# Reading a nanobody interface on a RelE/ParE toxin, one mutation at a time

The target is a RelE/ParE family toxin from Nannocystis, the toxin half of a type II toxin-antitoxin system; the sequence shown may be one domain of it.

Target sequence: MSLPVRLSHFALADLSALYAFRDNLHPHGTHLRRLQLDLAIERLIRQIQEFPLAYPPWRANVRRIIHPRFFLAIFYTVPQDHIVVLGITDQRQDPRRLRFTAR

The site is mostly helical. Greasy target residues such as L12, L15, L39, I41 and I45 lie among charged ones: D23, D38 and E42 are acidic, R22 and R46 basic. Y19 adds an aromatic ring, and strands contribute V5, L7 and I88. A binder here has to satisfy both characters.

The binder is a nanobody, a single antibody domain that usually grips through three loops, CDR1, CDR2 and CDR3. Residues are numbered sequentially along each chain.

Starting binder: QVQLVESGGGLVQAGGSLRLSCAASGNINLFGTMGWYRQTPGSQRELVATIRIVLGGFAGNTNYVDSVKGRFTISGDNAKNTVYLQMSSLKPEDTAVYYCNLVDRPNVGGPSEDYWGQGTQVTVSS

Here is the predicted structure of the unmutated complex.
């Protein structure tokens, strides 16, 4: 059975900002681009669910998986057989988007 | 299997407010849409408002039918698997049975499963 996936309170805000950021980069064809982003996120989440501890530690118990072709990074932890998503970013966003201390 | 339970309907004077709630039992998949439709006798169900589900959370885009923009707000509480419709500046033409809907997709681009609530009556008196 795949591990359950939950988003932290702050990751929910990051997710909304991610879709808005990408829509502004490519204002034409936003429906297709949102579908491509959905698929990229799904692929990374499936990889995390299948191999939760295979991706490199980023800091402490936080791991990072990237999708280089989409500049997408997902930050997550694996407490007691759950997957908790802490952040979802486009690497082209303002670096201050990774504000664990501001959250 | 998901069950949807609506609440919050009732009778209200024109200009008043109501908040509808729809609680989903069970796990919501990573992708989908949850929202509200309404129906008057003799008409088809009309979309009112939706919110996208992304990674099992209510963090995606919202969408509204033009007739409710600026008056209704859809939101979600991930901890309770519950979607709310805050209805303000209610008009007699908003009188209808309001149905909660969930389109639940385990995979992007795959088949969906549709779930509907039993409906809750909203009546706006002049």
């Amino acid at each position: 059975m795949s591990l359950p996936v939950r988003l932290s309170h702050f990751a929910l805000a990051d997710l909304s900002a991610l879709y808005a950021f990408r829509d502004n980069l490519h204002p034409h064809g936003t429906h297709l681009r949102r579908l491509q982003l959905d698929l990229a996120i799904e692929r990374l989440i499936r990889q995390i669910q299948e191999f939760p501890l295979a991706y490199p530690p980023w800091r402490a118990n936080v791991r990072r998986i990237i999708h280089p072709r989409f500049f997408l990074a997902i930050f997550y932890t694996v407490p007691q057989d759950h997957i908790v998503v802490l952040g979802i970013t486009d690497q082209r966003q303002d670096p201050r988007r990774l504000r664990f201390t501001a959250r | 299997q998901v069950q949807l339970v609506e609440s919050g309907g009732g009778l209200v004077q024109a200009g008043g407010s109501l908040r509808l709630s729809c609680a989903a039992s069970g796990n919501i998949n990573l992708f989908g849409t949850m929202g509200w439709y309404r129906q008057t006798p003799g008409s088809q169900r009309e979309l009112v408002a939706t919110i996208r589900i992304v990674l099992g959370g209510f963090a995606g885009n919202t969408n509204y039918v033009d007739s409710v923009k600026g008056r209704f707000t859809i939101s979600g509480d991930n901890a309770k698997n519950t979607v709310y419709l805050q209805m303000s500046s209610l008009k007699p033409e908003d009188t209808a049975v309001y149905y909660c809907n969930l389109v639940d997709r385990p995979n992007v681009g795959g088949p969906s499963e549709d779930y509907w609530g039993q409906g809750t009556q909203v009546t706006v008196s002049s």

No experiment stands behind what follows: the structures and the effects on binding are all computed. The starting design has no pose the model trusts, so its contacts can't be read. Each variant is compared with the incumbent, the best design so far.

## N107R

What's the verdict on N107R, in the binder's CDR3? Neutral: predicted binding is essentially unchanged, and the incumbent stays. N107 has no trusted contact beforehand. The new arginine is modelled near the target's R46, and two positive charges repel, which may be why the added charge brings no gain.

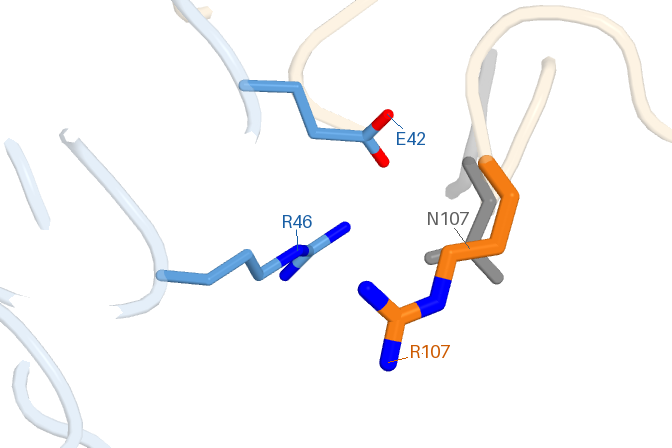
N107R in close-up, with the old side chain gray, the new one orange, and the target's E42 and R46 blue. Throughout, dashed lines are the polar contacts of just the one model drawn; the text follows the consensus of the predictions, so the two can differ.

## F31Y

Would F31Y, in CDR1, tighten or loosen the grip on the target? Loosen it, the model predicts, so F31 stays. Tyrosine is phenylalanine plus a hydroxyl, so the ring survives but becomes more polar. That polarity may be unwelcome here, though neither version has a reliable contact to confirm it.

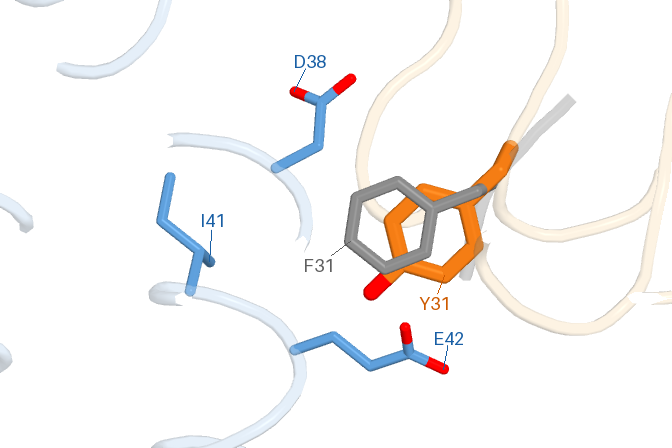
F31Y in close-up, with target residues D38, I41 and E42.

## L55N

Is the interaction with the target likely to be reinforced by L55N, in CDR2? No, it is likely undermined, and the incumbent keeps L55. Asparagine is about as large as leucine but polar, so the loss of greasy character is a plausible cause. The position can't be placed with confidence before or after.

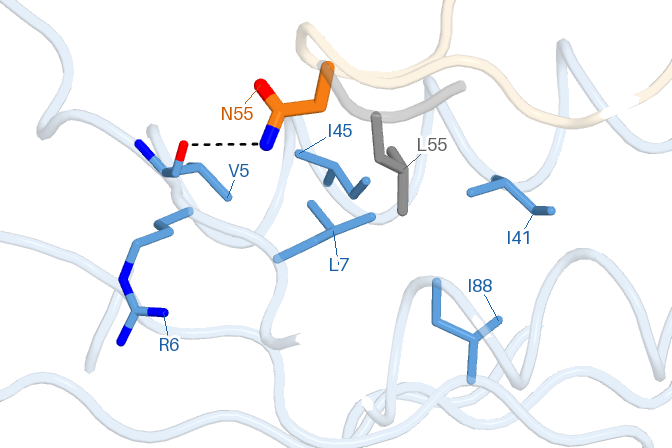
L55N in close-up, with target residues V5, R6, L7, I41, I45 and I88.

## L55R

What does L55R do to binding? It weakens it, by prediction, and L55 remains. Here a greasy side chain becomes a long, positively charged one. The site has acidic residues that could welcome a positive charge, but no trusted contact shows this arginine reaching one. Losing leucine's greasy surface may again be the cost.

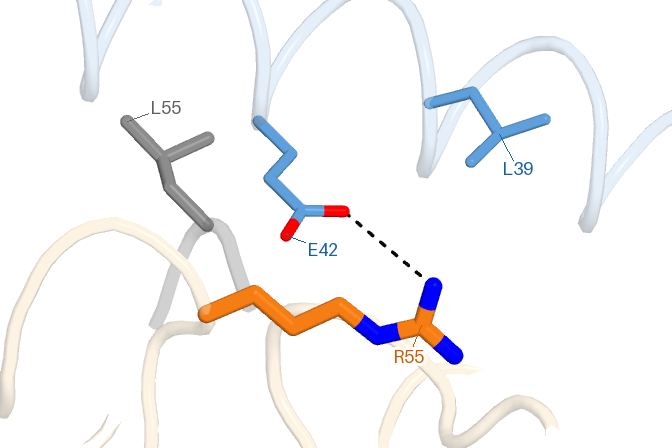
L55R in close-up, the old binder laid onto the new pose, with target residues L39 and E42.

## L55V and N107Q

What's the verdict on L55V together with N107Q? Unfavourable, with weaker predicted binding; neither is carried forward. Valine is still greasy but smaller than leucine, while glutamine keeps asparagine's amide on a longer arm. Lost bulk at 55 could matter, but the two changes aren't separated, and no dependable contacts settle it.

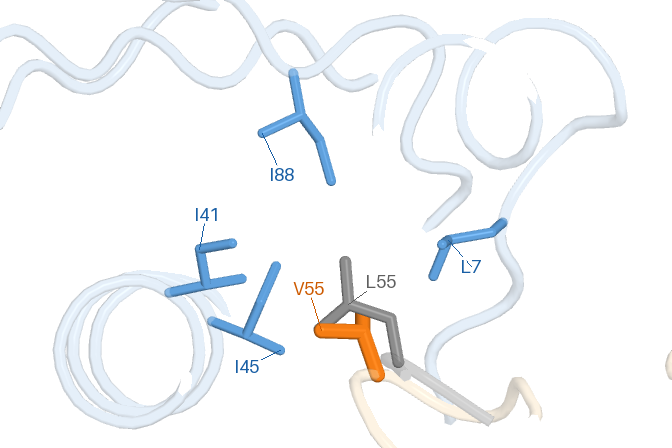
L55V in close-up, with target residues L7, I41, I45 and I88.

## L55T

Would L55T tighten or loosen the grip on the target? Loosen it, according to the model, and the incumbent stands. Threonine is both smaller and more polar than leucine, so it may give up greasy contact on two counts. With no settled pose on either side of the change, that remains a guess from chemistry.

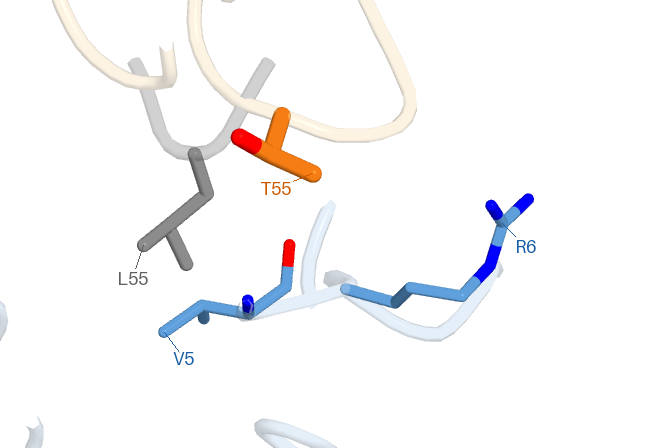
L55T in close-up, the old binder laid onto the new pose, with target residues V5 and R6.

## L55K and A59G

Is the interaction with the target likely to be reinforced by L55K plus A59G, both in CDR2? No, it is likely undermined, and both are dropped. Lysine brings charge where leucine was greasy; glycine removes the small side chain at 59 and makes the chain more flexible. Either could hurt, and the contacts are too uncertain to divide the blame.

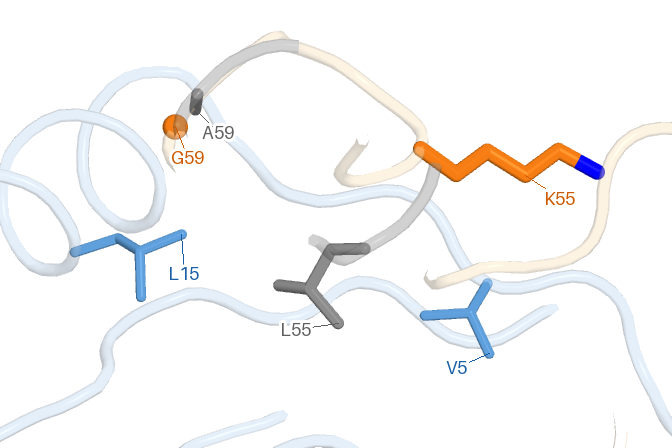
L55K and A59G in close-up, the old binder laid onto the new pose, with target residues V5 and L15.

## F31I and V108S

What does pairing F31I in CDR1 with V108S in CDR3 do to binding? It weakens it, the model expects, and the incumbent holds. Isoleucine stays greasy but gives up the aromatic ring, while serine swaps a greasy side chain for a small polar one. Both trim nonpolar surface, a possible reason, though neither is tested alone or seen in a trusted contact.

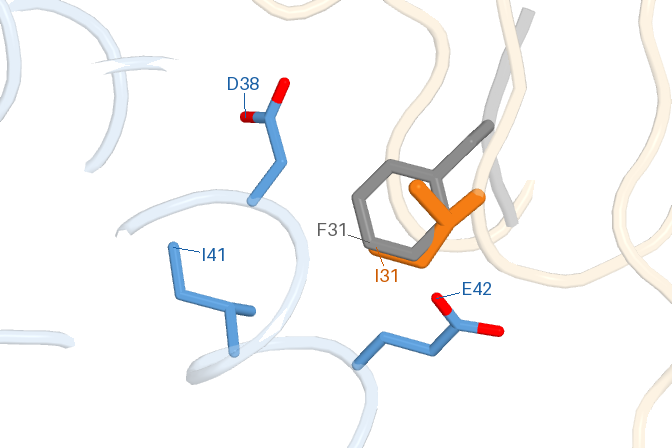
F31I in close-up, with target residues D38, I41 and E42.

## L55P

What's the verdict on L55P? Unfavourable, with weaker binding predicted, so L55 stays. Proline is nonpolar, but it is smaller than leucine and stiffens the backbone. A loop forced into a different shape is one possible explanation; without a reliable pose, the contacts can't support it.

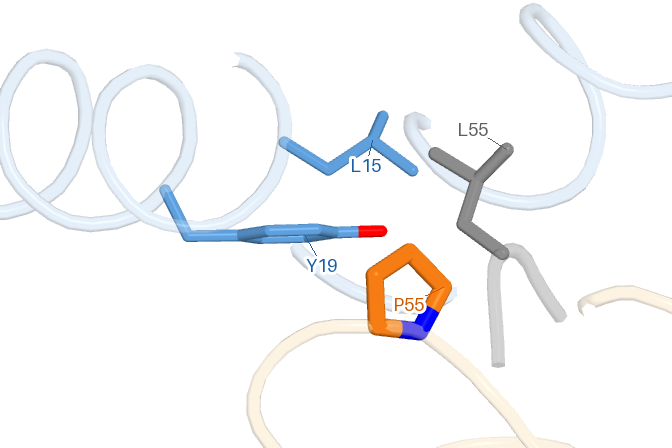
L55P in close-up, the old binder laid onto the new pose, with target residues L15 and Y19.

## A59I

Would A59I, in CDR2, tighten or loosen the grip on the target? Tighten it, and by a large predicted margin: this variant becomes the incumbent. A59 had no trusted contact, whereas I59 is modelled nestling against the target's L15 and Y19. The larger greasy side chain probably covers nonpolar surface that alanine is too short to fill.

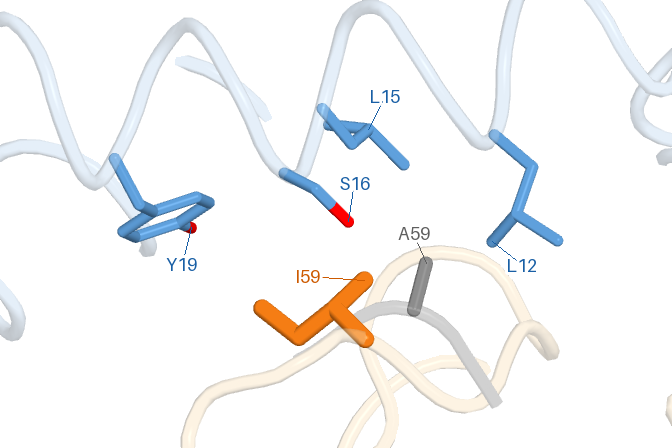
A59I in close-up, with target residues L12, L15, S16 and Y19.

## R52K

Is the interaction with the target likely to be reinforced by R52K, also in CDR2? Yes, likely reinforced, and K52 joins the incumbent. R52 pairs with the target's D38 but sits near R34, another positive charge. K52 keeps the salt bridge, rests against Y19 and is no longer listed near R34. Easing that repulsion may explain the gain; elsewhere, the binder's L30 also picks up contact with I45.

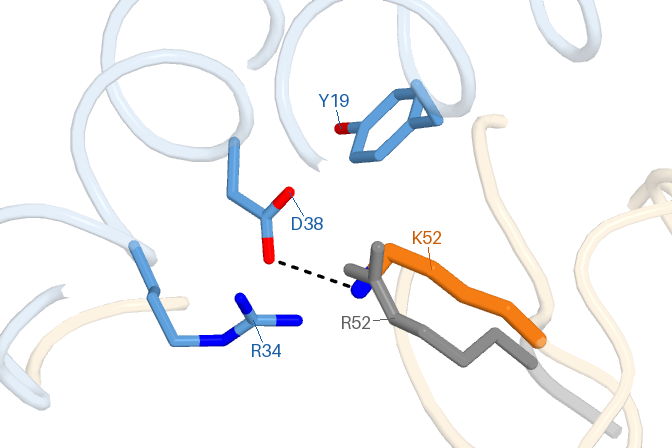
R52K in close-up, with target residues Y19, R34 and D38.

## F58W

What does F58W, in CDR2, do to binding? It weakens it greatly in the prediction, so F58 is kept. The phenylalanine makes only glancing contact with the target's L12, so little direct contact is at stake. The variant has no trusted pose at all. Tryptophan's extra bulk may disturb the loop, but the contacts don't explain so large a drop.

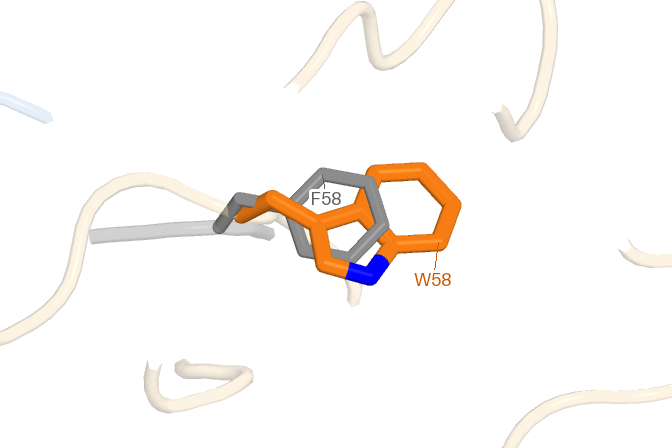
F58W in close-up, the variant laid onto the earlier design's pose, with no target residue close enough to be drawn.

## L55F and N107H

What's the verdict on L55F with N107H? Unfavourable, with much weaker predicted binding; both are rejected. L55 sits against the target's L7, L15, I41 and I45. F55 keeps all but L15 and adds E42, while H107 gains a hydrogen bond to E42 where N107 only grazed E42 and R46. The binder's N61 also gains a hydrogen bond to the backbone of S16. Yet in CDR1, L30 loses V5 and I45, and F31 loses I41. The bulkier side chains may push that loop away, though the pair can't be untangled.

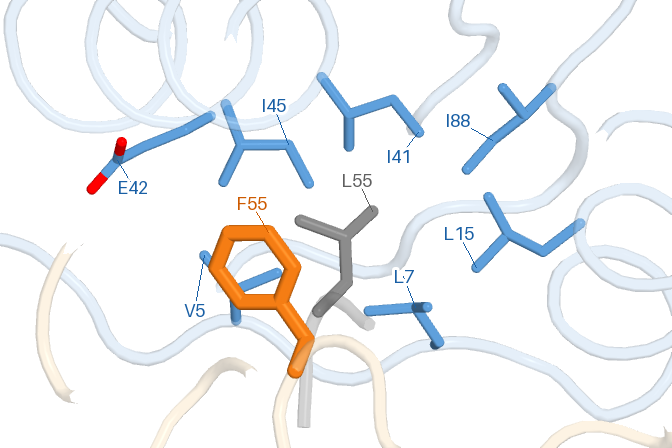
L55F in close-up, with target residues V5, L7, L15, I41, E42, I45 and I88.

## L30Y and F31W

Would L30Y and F31W, neighbours in CDR1, tighten or loosen the grip on the target? Tighten it, the model predicts, and both enter the incumbent. L30 touches V5 and I45; Y30 keeps V5, gives up I45 and gains a hydrogen bond to Q49. W31 holds the same neighbours as F31: D38, I41 and E42. In CDR3, N107 gains a hydrogen bond to R46 as P106's backbone loses one, and K52 now lies near R22, a like charge. Tyrosine's mix of ring and hydroxyl may suit this mixed surface, but the gain belongs to the pair.

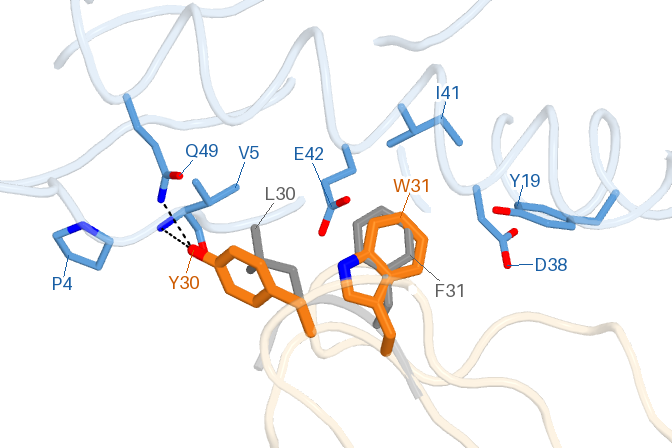
L30Y and F31W in close-up, with target residues P4, V5, Y19, D38, I41, E42 and Q49.

## N107R, on the current incumbent

Is the interaction with the target likely to be reinforced by N107R now that the incumbent has changed? No, it is likely left as is, and N107 stays. The asparagine's hydrogen bond to R46 disappears, and R107 sits near that same positive charge. Both changes look unhelpful, so the contacts don't explain why the predicted cost is negligible.

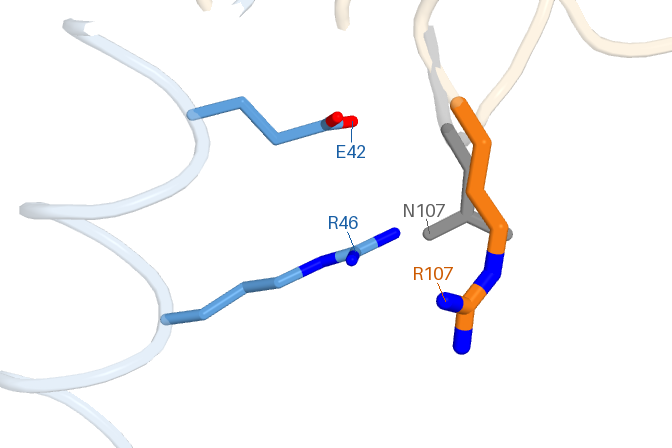
N107R in close-up on the current incumbent, with target residues E42 and R46.

## W31R and V108R

What does W31R combined with V108R do to binding? It weakens it severely, by prediction, and neither is kept. W31 lies against D38, I41 and E42; V108 covers D38, L39 and E42, and its backbone hydrogen-bonds to E42. The variant has no dependable pose, so none of this can be counted on. Arginine could in principle pair with D38 or E42, but losing two nonpolar side chains probably costs more. Their shares can't be separated.

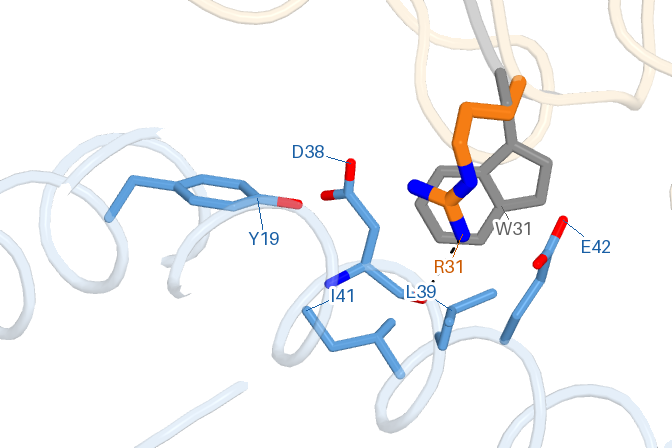
W31R in close-up, with target residues Y19, D38, L39, I41 and E42.

## I59A

What's the verdict on I59A, which restores the original alanine? Unfavourable, with far weaker predicted binding, so I59 stays. The isoleucine covers L15, S16 and Y19, and with alanine the trusted pose vanishes. This single change mirrors the earlier A59I gain, supporting the inference that greasy bulk matters at 59.

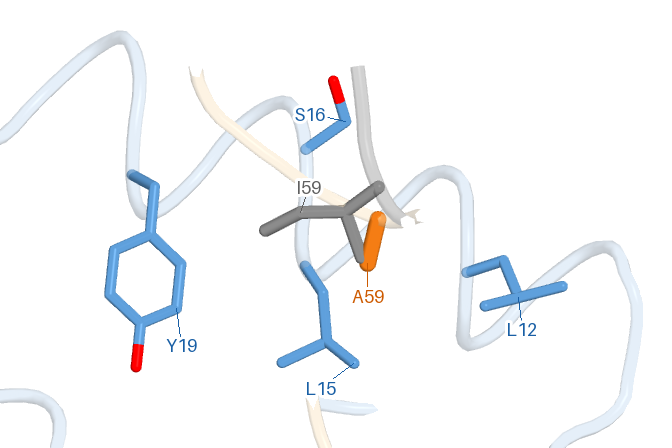
I59A in close-up, the variant laid onto the earlier design's pose, with target residues L12, L15, S16 and Y19.

## K52R and P106F

Would K52R with P106F, in CDR3, tighten or loosen the grip on the target? Loosen it, and by a wide predicted margin; the incumbent is unchanged. K52 rests on Y19 and pairs with D38, despite lying near R22, while P106 merely brushes E42. No reliable pose survives. Arginine's larger head group or phenylalanine's bulk may fit poorly, but the pair doesn't show which.

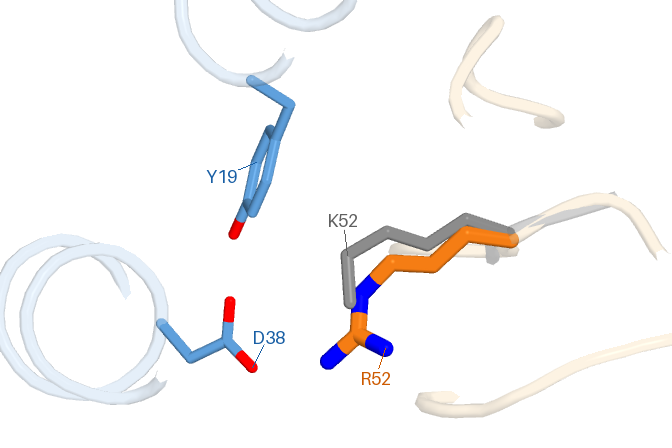
K52R in close-up, the variant laid onto the earlier design's pose, with target residues Y19 and D38.

## Y30L and V108A

Is the interaction with the target likely to be reinforced by Y30L and V108A? No, it is likely undermined, and both are turned down. L30 loses Y30's contact with V5 and its hydrogen bond to Q49. A108 keeps V108's contacts with D38, L39 and E42, including the backbone hydrogen bond. Elsewhere, W31 gains a hydrogen bond to E42, and K52 is no longer near R22. The visible loss is at 30, which may be the main cause, but alanine's smaller size could contribute.

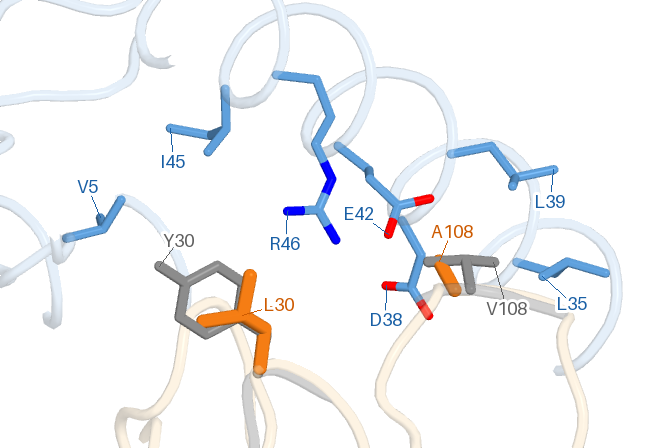
Y30L and V108A in close-up, with target residues V5, L35, D38, L39, E42, I45 and R46.

## The design that stands

The best design overall is the incumbent carrying L30Y, F31W, R52K and A59I. Its predicted binding is far better than the start's, and its modelled pose is confident.

Final binder: QVQLVESGGGLVQAGGSLRLSCAASGNINYWGTMGWYRQTPGSQRELVATIKIVLGGFIGNTNYVDSVKGRFTISGDNAKNTVYLQMSSLKPEDTAVYYCNLVDRPNVGGPSEDYWGQGTQVTVSS

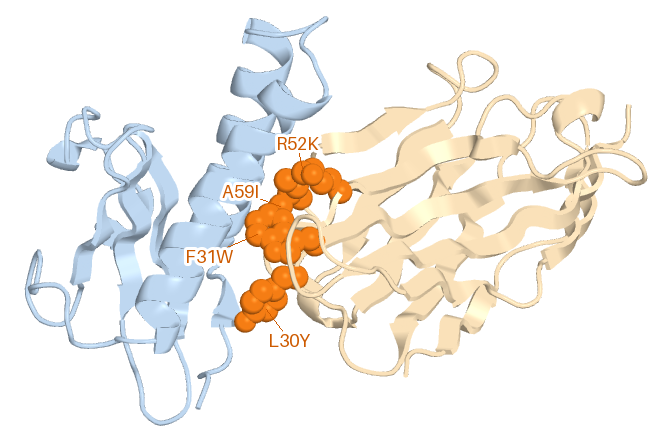
The whole final complex, with the target pale blue, the binder pale orange, and the side chains that differ from the start shown as orange spheres.

## What this target wants from a binder

The predictions favor a greasy CDR2 anchored at 59. Isoleucine there covers the target's L15, S16 and Y19, and single changes in both directions support it over alanine. Nearby, V54 touches L15 and Y19, G60's backbone hydrogen-bonds to S16, and N61 rests on Y19.

Leucine is favored at 55, where it meets L7, I41 and I45. Polar, charged, smaller and larger replacements all fare worse, though valine, lysine and phenylalanine came with second mutations. At 52, lysine is favored for pairing with D38 and resting on Y19. Arginine does worse in a clean comparison, and again alongside P106F.

In CDR1, tyrosine at 30 and tryptophan at 31 are favored as a pair. Y30 reaches V5 and Q49; W31 covers D38, I41 and E42. An aromatic ring at 31 isn't enough by itself, since F31Y weakened the starting design's predicted binding.

In CDR3, a small greasy residue suits 108, facing D38, L39 and E42, though every test there came with another mutation. N107 hydrogen-bonds to R46, yet arginine scores about the same, so that position looks tolerant.

What to avoid, then, is shrinking I59, replacing L55, or enlarging F58 to tryptophan. Swapping the greasy residues at 31 and 108 together for arginine also looks costly: acidic neighbours on the target don't guarantee that a positive charge will help.